# Interface swaps in a nanobody against an Okeania DUF6883 protein

The target was a DUF6883 domain-containing protein from an unclassified Okeania, and the sequence used may represent a single domain. The binder was a 124-residue nanobody (VHH).

Target sequence: MWEQLEKDLREQILTLEAQPTLKTKYGQKYQIIGSLNCPNGFILNIKTIWIVTEKITKFVTLFPAQER

Starting binder sequence: QVQLVESGGGLVQPGGSLRLSCAASGFTSNILAMAWFRQAPGKEREGVSWLLSITGSTTYVDSVKDRFTISRHNANNTVYLQMNMLKPEDTAIYYCAAASAIGPEPDERYFAYWGQGTQVTVSS

Co-folded model of the target and the binder:
Amino acid sequence: MWEQLEKDLREQILTLEAQPTLKTKYGQKYQIIGSLNCPNGFILNIKTIWIVTEKITKFVTLFPAQER
Amino acid sequence: QVQLVESGGGLVQPGGSLRLSCAASGFTSNILAMAWFRQAPGKEREGVSWLLSITGSTTYVDSVKDRFTISRHNANNTVYLQMNMLKPEDTAIYYCAAASAIGPEPDERYFAYWGQGTQVTVSS
């Protein structure tokens, strides 16, 4: 488990506007696009995918955002 | 064009040490994780060590824990695997790999870029 990654995502990305994408048997997927501060001072634009059930929000995947 | 080049493999006696290097170049997208994998003769390739570039977090397969250390020098885009207390069962081709997507757990399927491999042989 990547504890520090998930902590950073919840602090910096989950506060942003989420867009519903796909309803699955595991819950509703959401996409959040935002910027993440990295240890080397680099700011990385990312797309994150989340699944939301009644009581929990789970991190699924992240990618670099926008390279066209 | 992405290139990963491993070096530092060789022949070493049991109990010895080697340091592998992986030089990364040509990246046009952000690399989010680097990892070392190995494949012994007649066996499936297995993950050895992972480093998340964006957090600095590391993890290891249990069989190498406390013997191997993955590290990175940001100034030269090089990832290292320090291998101590080497055993004959560590004999394998070691591959450097990079991922531009990551999830909550280490997973080989995120790794799209691979080096050519470097041979490590542990024998008396």
């Amino acid at each position: 488990m990547w504890e520090q990654l998930e902590k950073d995502l919840r602090e910096q990305i989950l506060t942003l506007e989420a867009q519903p994408t796909l309803k699955t048997k595991y819950g509703q997927k959401y996409q959040i696009i935002g910027s993440l501060n990295c240890p080397n001072g680099f700011i990385l634009n990312i797309k994150t995918i989340w699944i939301v059930t009644e009581k929990i929000t789970k991190f699924v995947t992240l990618f670099p955002a926008q390279e066209r | 064009q992405v290139q990963l080049v491993e070096s530092g493999g060789g022949l070493v006696q049991p109990g010895g040490s080697l340091r592998l290097s992986c030089a990364a170049s040509g990246f046009t997208s952000n690399i989010l994780a680097m990892a070392w994998f190995r494949q012994a003769p007649g066996k499936e390739r297995e993950g050895v060590s992972w480093l998340l570039s964006i957090t600095g977090s590391t993890t290891y397969v249990d069989s190498v824990k406390d013997r191997f250390t993955i590290s990175r020098h940001n100034a030269n885009n090089t990832v290292y695997l320090q291998m101590n207390m080497l055993k004959p069962e560590d004999t394998a081709i070691y591959y450097c790999a990079a991922a531009s997507a990551i999830g909550p757990e280490p997973d080989e399927r995120y790794f799209a870029y691979w080096g050519q491999g470097t041979q490590v042989t542990v024998s008396s």

The site combined the target's N-terminus and adjoining helix, notably Trp2 and Leu5, with strand residues at Cys38 and from Phe59 to Pro64. The binder's CDR2 gathered around Trp2 and Leu5, CDR1 lay against Leu62 to Pro64, and CDR3 bridged the two areas. Numbering is sequential along each chain and follows no antibody scheme.

All structures were computer models, and effects on binding were predicted from them rather than measured. Each round began from the best design so far, called the template.

## 1. Aspartate in place of Tyr110

Tyr110, in the binder's CDR3, only grazed target Val60 and Thr61. Carrying aspartate there, the nanobody was predicted to be a far weaker binder than the template.

The variant could not be placed reliably on the target. The aromatic ring may have supported the CDR3 loop, or a charge may have been unwelcome beside target Val60.

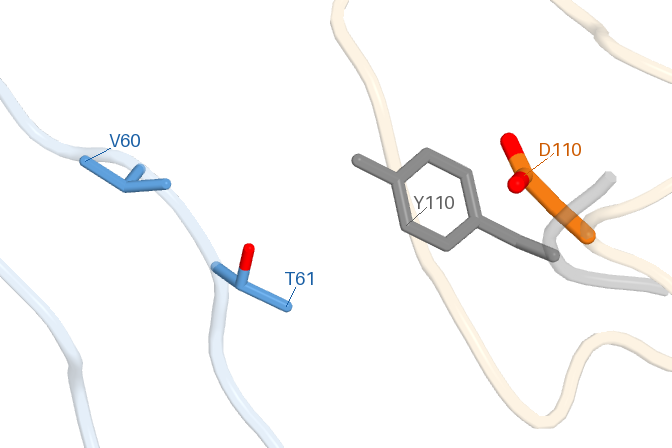
Aspartate (orange) in place of Tyr110 (gray), laid onto the template's pose, with target Val60 and Thr61 (blue). These views use one predicted model apiece and draw its polar contacts as dashes; some don't hold up in repeat predictions, and the text doesn't count them.

## 2. Threonine in place of Ser100

Ser100 in CDR3 made marginal contact with target Phe63 and Pro64. When binding was modelled, the threonine variant bound more strongly than the template and replaced it.

Threonine touched the same residues just as lightly, so contacts did not explain the gain. Its branched side chain may have steadied the loop.

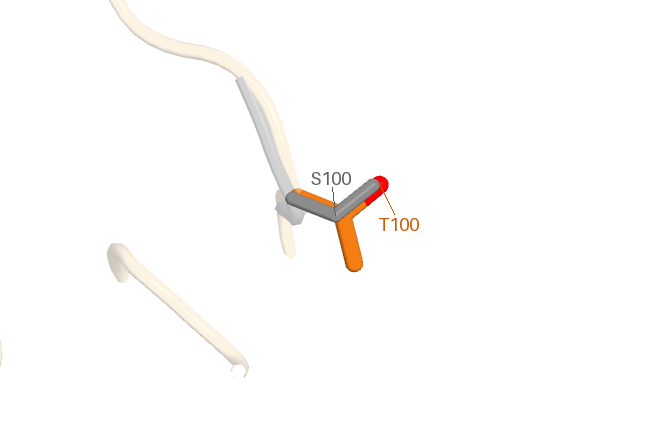
Threonine in place of Ser100, with no target residue near enough to be drawn.

## 3. Tyrosine in place of Ser53 and methionine in place of Pro104

Ser53 in CDR2 had no consistent target contact. Pro104 in CDR3 rested on target Phe59 and Val60 and shared a main-chain hydrogen bond with Trp2. Together, the swaps were computed to be an affinity-reducing change and were dropped.

Tyr53 brushed target Pro39, while Met104 met Trp2, Leu5, Glu6 and Phe59 but lacked the hydrogen bond. Binder Ile102 lost contact with target Leu5, and binder Glu105 with target Met1. Removing the rigid proline may have loosened CDR3, although neither swap was tested alone.

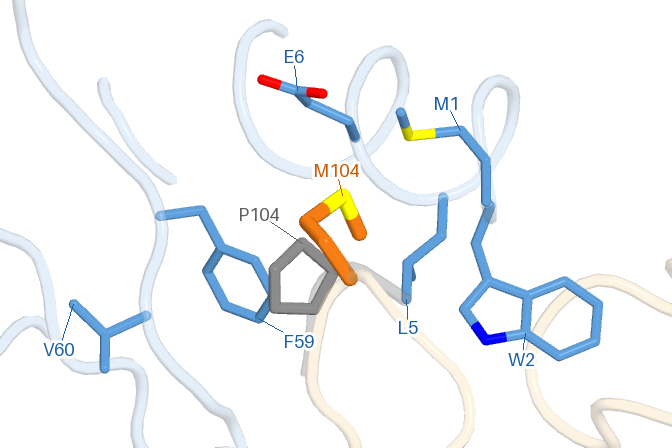
Methionine in place of Pro104, with target Met1, Trp2, Leu5, Glu6, Phe59 and Val60.

## 4. Tyrosine in place of Trp50 and valine in place of Ile102

Trp50 in CDR2 lay against target Trp2. Ile102 in CDR3 touched target Leu5 and Leu62, forming a main-chain hydrogen bond with the latter. Next to the template, the double variant was predicted to bind better, and both swaps were carried forward.

Tyr50 stayed against target Trp2. Val102 no longer reached target Leu5, but kept both interactions with Leu62 and added a hydrogen bond from its backbone to Thr61. Binder Leu32 also regained contact with target Leu62. Smaller side chains may have let the binder settle closer to the strand, but their contributions could not be separated.

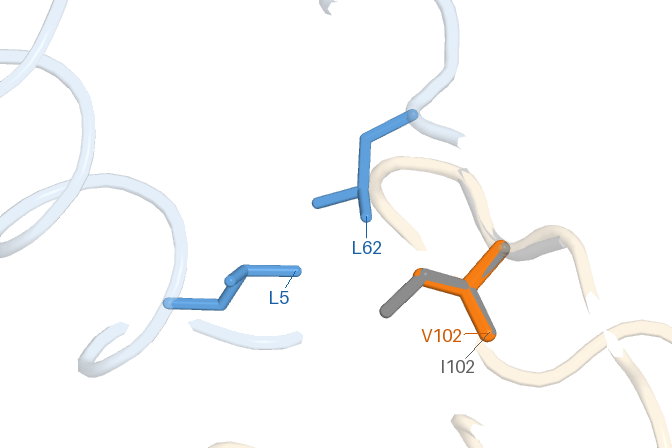
Valine in place of Ile102, with target Leu5 and Leu62.

## 5. Lysine in place of Leu52

Leu52 in CDR2 nestled against target Trp2 and Leu5. Lysine at this position strongly disfavored predicted binding, and leucine was retained.

No dependable model of the complex emerged. The swap probably forced a charge into a nonpolar patch, with little to compensate for the water it had to shed.

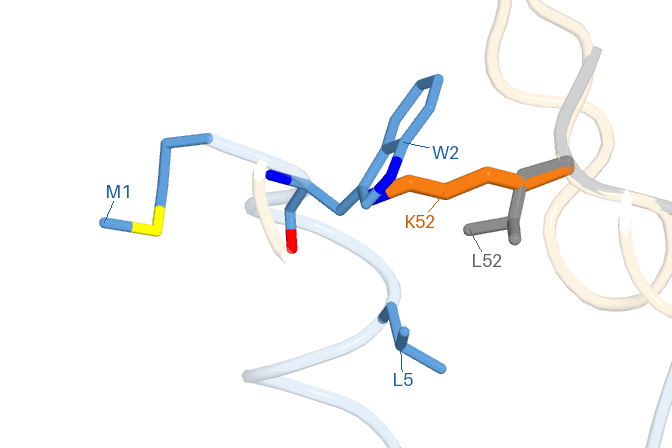
Lysine in place of Leu52, laid onto the template's pose, with target Met1, Trp2 and Leu5.

## 6. Histidine in place of Thr59

Thr59 in CDR2 flanked target Trp2. Against the template, the histidine variant roughly tied on computed affinity and was not adopted.

His59 maintained the contact with target Trp2, suggesting that either polar side chain could cover this edge of the tryptophan.

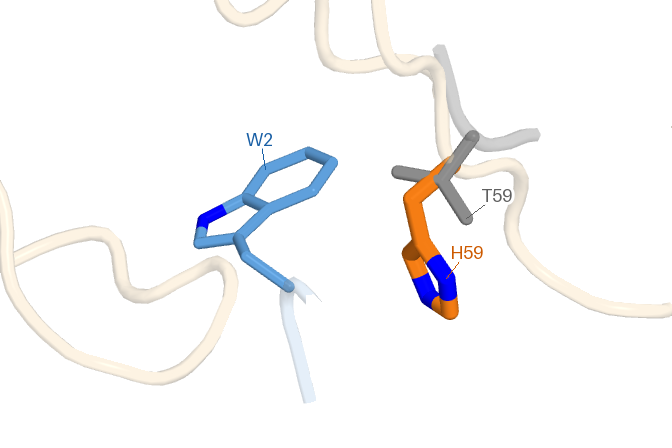
Histidine in place of Thr59, with target Trp2.

## 7. Valine in place of Thr55

Thr55 in CDR2 leaned on Gln4 and Leu5 of the target helix. Carrying valine, the nanobody was expected to bind much like the template, which stayed unchanged.

Val55 touched the same residues. Valine has nearly the shape of threonine, with a methyl replacing the hydroxyl, so that hydroxyl probably contributed little.

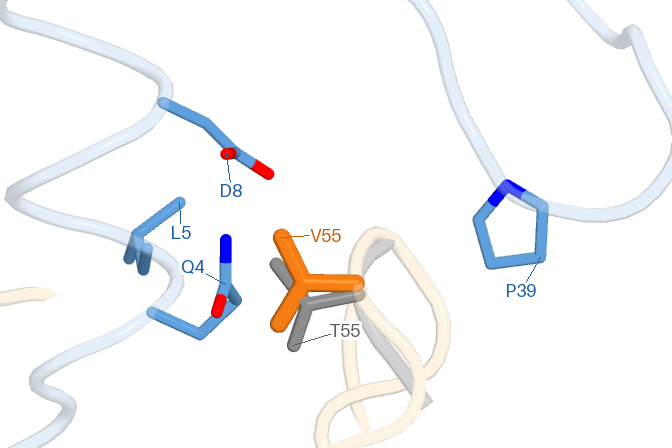
Valine in place of Thr55, with target Gln4, Leu5, Asp8 and Pro39.

## 8. Valine in place of Ala101 and methionine in place of Pro106

In CDR3, Ala101 sat against target Phe63 and Pro106 against target Trp2. When binding was modelled, the double variant bound far less strongly than the template and was set aside.

Its position on the target was unresolved. Valine may have crowded the strand, or losing proline may have relaxed the loop, and the round could not distinguish these possibilities.

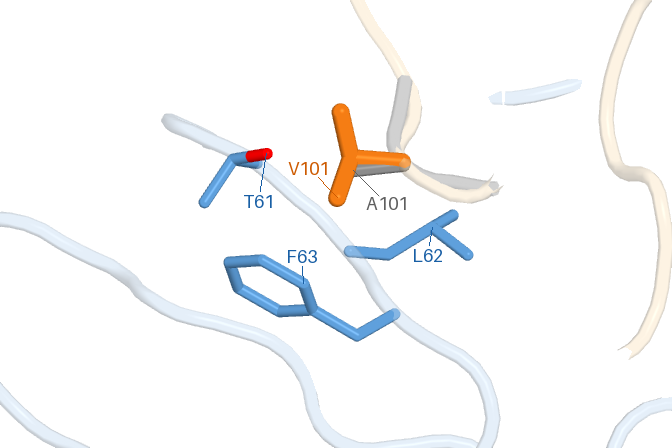
Valine in place of Ala101, laid onto the template's pose, with target Thr61, Leu62 and Phe63.

## 9. Isoleucine in place of Ser57

Ser57 in CDR2 touched target Trp2, just before the helix. Isoleucine was computed to be a sharply affinity-reducing change, so serine remained.

The variant had no trustworthy bound arrangement. A branched, nonpolar side chain may have crowded the start of the helix, covering polar backbone groups without bonding to them.

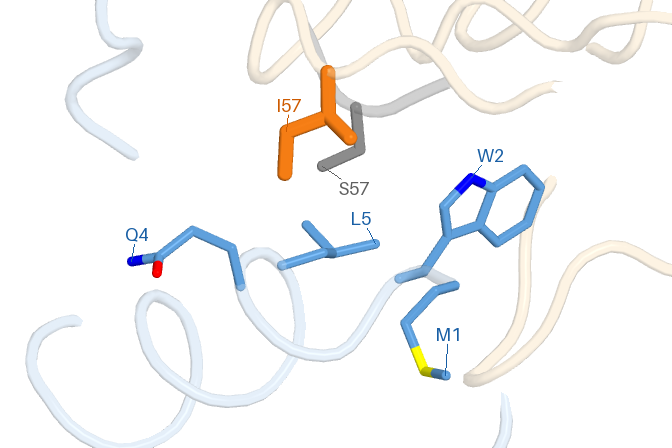
Isoleucine in place of Ser57, with target Met1, Trp2, Gln4 and Leu5.

## 10. Glutamate in place of Ser57

The same binder serine, beside target Trp2, was next exchanged for glutamate. Next to the template, this variant was predicted to bind better, and it became the new template.

Glu57 lay against target Trp2 and Gln4 and hydrogen-bonded to the backbone of Glu3, Gln4 and Leu5. Binder Ile54 also gained contact with target Leu36. The first turn of a helix exposes unpaired NH groups and carries a partial positive charge, so the carboxylate probably served as a helix cap, which isoleucine could not do.

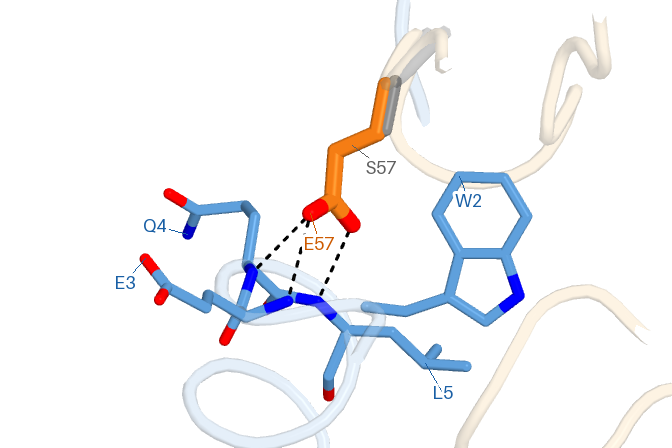
Glutamate in place of Ser57, with target Trp2, Glu3, Gln4 and Leu5.

## 11. Tyrosine in place of Glu57

Binder Glu57 touched target Trp2 and Gln4 and bonded to the first turn of the helix. Tyrosine here strongly disfavored modelled binding, and glutamate was kept.

Tyr57 spread across target Trp2, Gln4, Leu5, Asp8, Leu36, Cys38 and Pro39 and hydrogen-bonded to Asp8, but the bonds to the first turn disappeared. Binder Ile54 traded target Leu5 and Leu36 for Phe42 and a hydrogen bond to Asn40. Binder Thr55 gained target Cys38, while binder Asn30 lost target Leu44. The wider contact apparently could not repay the lost cap and rearranged CDR2 packing.

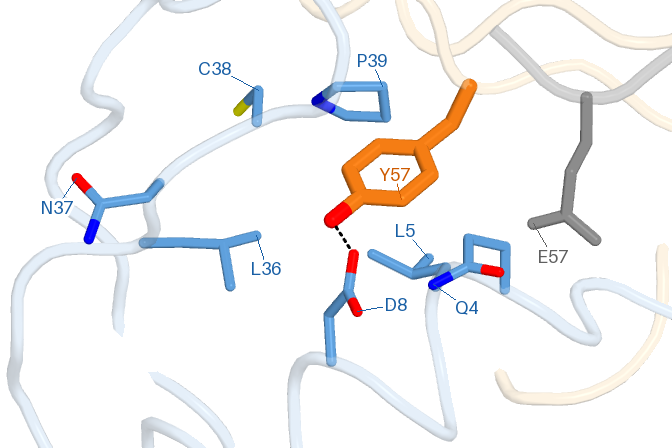
Tyrosine in place of Glu57, with target Gln4, Leu5, Asp8 and Leu36 to Pro39.

## 12. Isoleucine in place of Ser53 and alanine in place of Thr59

In CDR2, Ser53 now skimmed target Pro39, and Thr59 bordered target Trp2. Against the template, the double variant lost on predicted affinity and was discarded.

Both new residues kept their predecessors' contacts, but binder Asn30 parted from target Leu44. The binder may have shifted, though this round alone could not assign the loss to either swap.

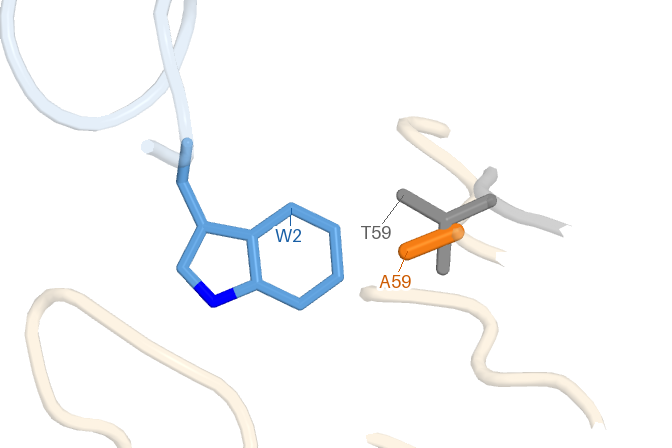
Alanine in place of Thr59, with target Trp2.

## 13. Isoleucine in place of Ser53

Binder Ser53, in faint contact with target Pro39, was then changed alone. Carrying isoleucine, the nanobody was predicted to be a weaker binder than the template, which was retained.

Ile53 still scarcely reached target Pro39, while binder Asn30 and Ile54 lost target Leu44 and Leu36, respectively. Bulk at position 53 may have disturbed the neighboring loops. This swap could account for the loss in round 12, leaving the effect of Ala59 uncertain.

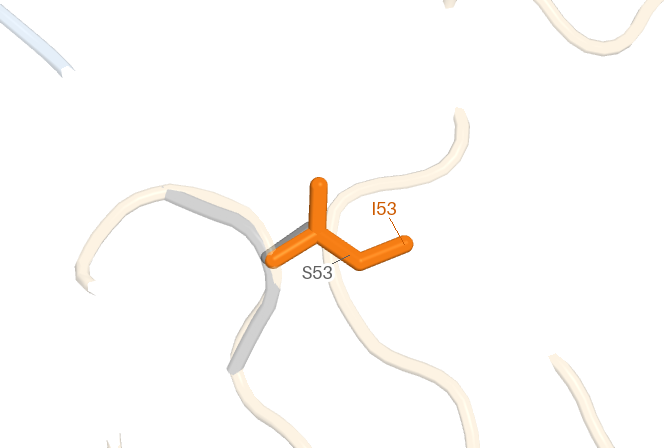
Isoleucine in place of Ser53, with no target residue near enough to be drawn.

## 14. Phenylalanine in place of Thr55

Binder Thr55 rested on target Gln4 and Leu5. When binding was modelled, the phenylalanine variant bound far less strongly than the template and was dropped.

Phe55 reached target Leu5, Leu36, Cys38, Leu44 and Leu62. Its neighbor Ile54 lost target Leu5, Leu36 and Leu62, gaining only Phe42. The ring appeared to displace Ile54 from a hydrophobic patch that it already filled well.

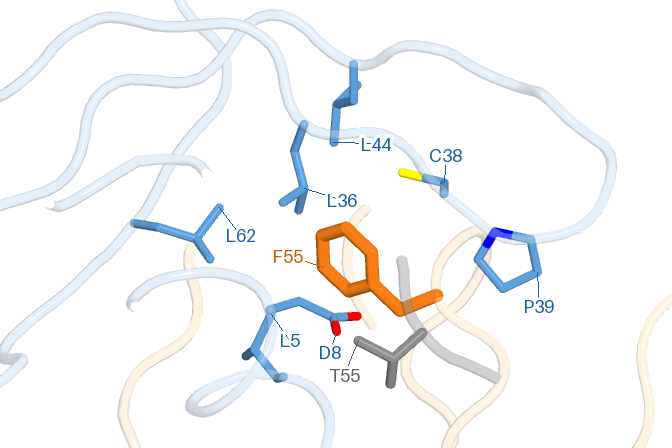
Phenylalanine in place of Thr55, with target Leu5, Asp8, Leu36, Cys38, Pro39, Leu44 and Leu62.

## 15. Leucine in place of Thr58

Thr58 in CDR2 made only glancing contact with target Trp2. Leucine was computed to be an essentially affinity-neutral change and was not carried forward.

Leu58 was equally peripheral, which probably explained the tolerance. Binder Leu32 lost contact with target Phe63 at no evident net cost.

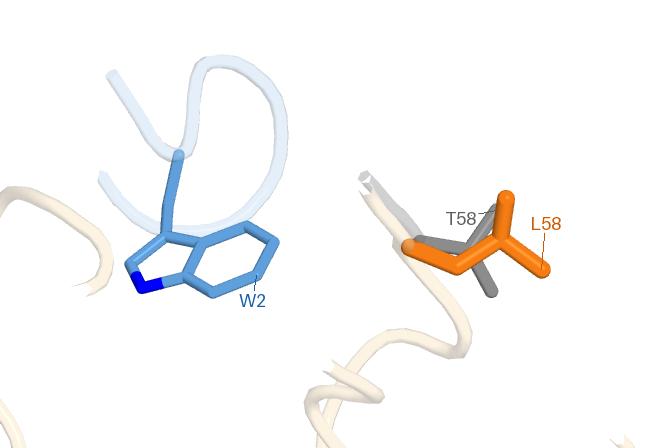
Leucine in place of Thr58, with target Trp2.

## 16. Glutamate in place of Thr55

Binder Thr55 still adjoined target Gln4 and Leu5. Next to the template, the glutamate variant was predicted to bind far worse, and threonine stayed.

No convincing complex was obtained. The longer, charged side chain may have been ill suited to target Leu5 or repelled by nearby Asp8. The contrast with binder Glu57 suggested that a carboxylate helped only where hydrogen-bond donors could receive it.

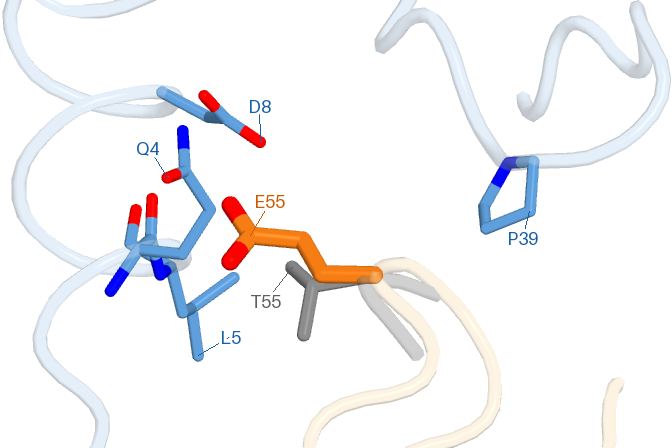
Glutamate in place of Thr55, laid onto the template's pose, with target Gln4, Leu5, Asp8 and Pro39.

## The best design and the target's preferences

The best design was the template from round 10, which was predicted to bind far better than the starting nanobody and had a confidently modelled interface. It carried tyrosine in place of Trp50, glutamate in place of Ser57, threonine in place of Ser100 and valine in place of Ile102.

Final binder sequence: QVQLVESGGGLVQPGGSLRLSCAASGFTSNILAMAWFRQAPGKEREGVSYLLSITGETTYVDSVKDRFTISRHNANNTVYLQMNMLKPEDTAIYYCAAATAVGPEPDERYFAYWGQGTQVTVSS

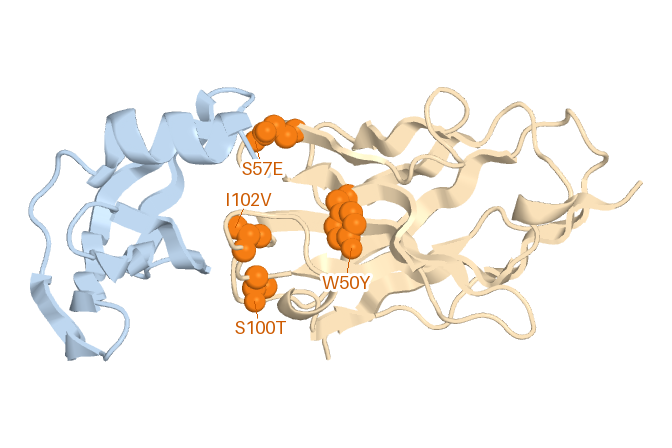
The final complex, with the target in pale blue, the binder in pale orange and the side chains that differ from the start as orange spheres.

The predictions favored a binder that enclosed target Trp2 with an aromatic residue at position 50, nonpolar Leu52, Pro106, and threonine or histidine at 59. They also favored glutamate at 57, placed to cap the target helix. Binder Ile54 covered the hydrophobic patch of target Leu5, Leu36, Cys38 and Leu62, while Asn30 and Leu32 of CDR1 covered target Leu44 and Leu62 to Pro64. In CDR3, Val102 and Pro104 supplied main-chain hydrogen bonds, and threonine was preferred to serine at 100. The advantage of Val102 and Tyr50 was seen only as a pair.

The predictions also favored keeping binder position 53 small and position 55 compact and uncharged. They disfavored lysine at 52, glutamate or phenylalanine at 55, isoleucine or tyrosine at 57, aspartate at 110, and both paired swaps that removed a CDR3 proline. Large rings that reached more of the target fared poorly where Ile54 lost its hydrophobic patch in exchange.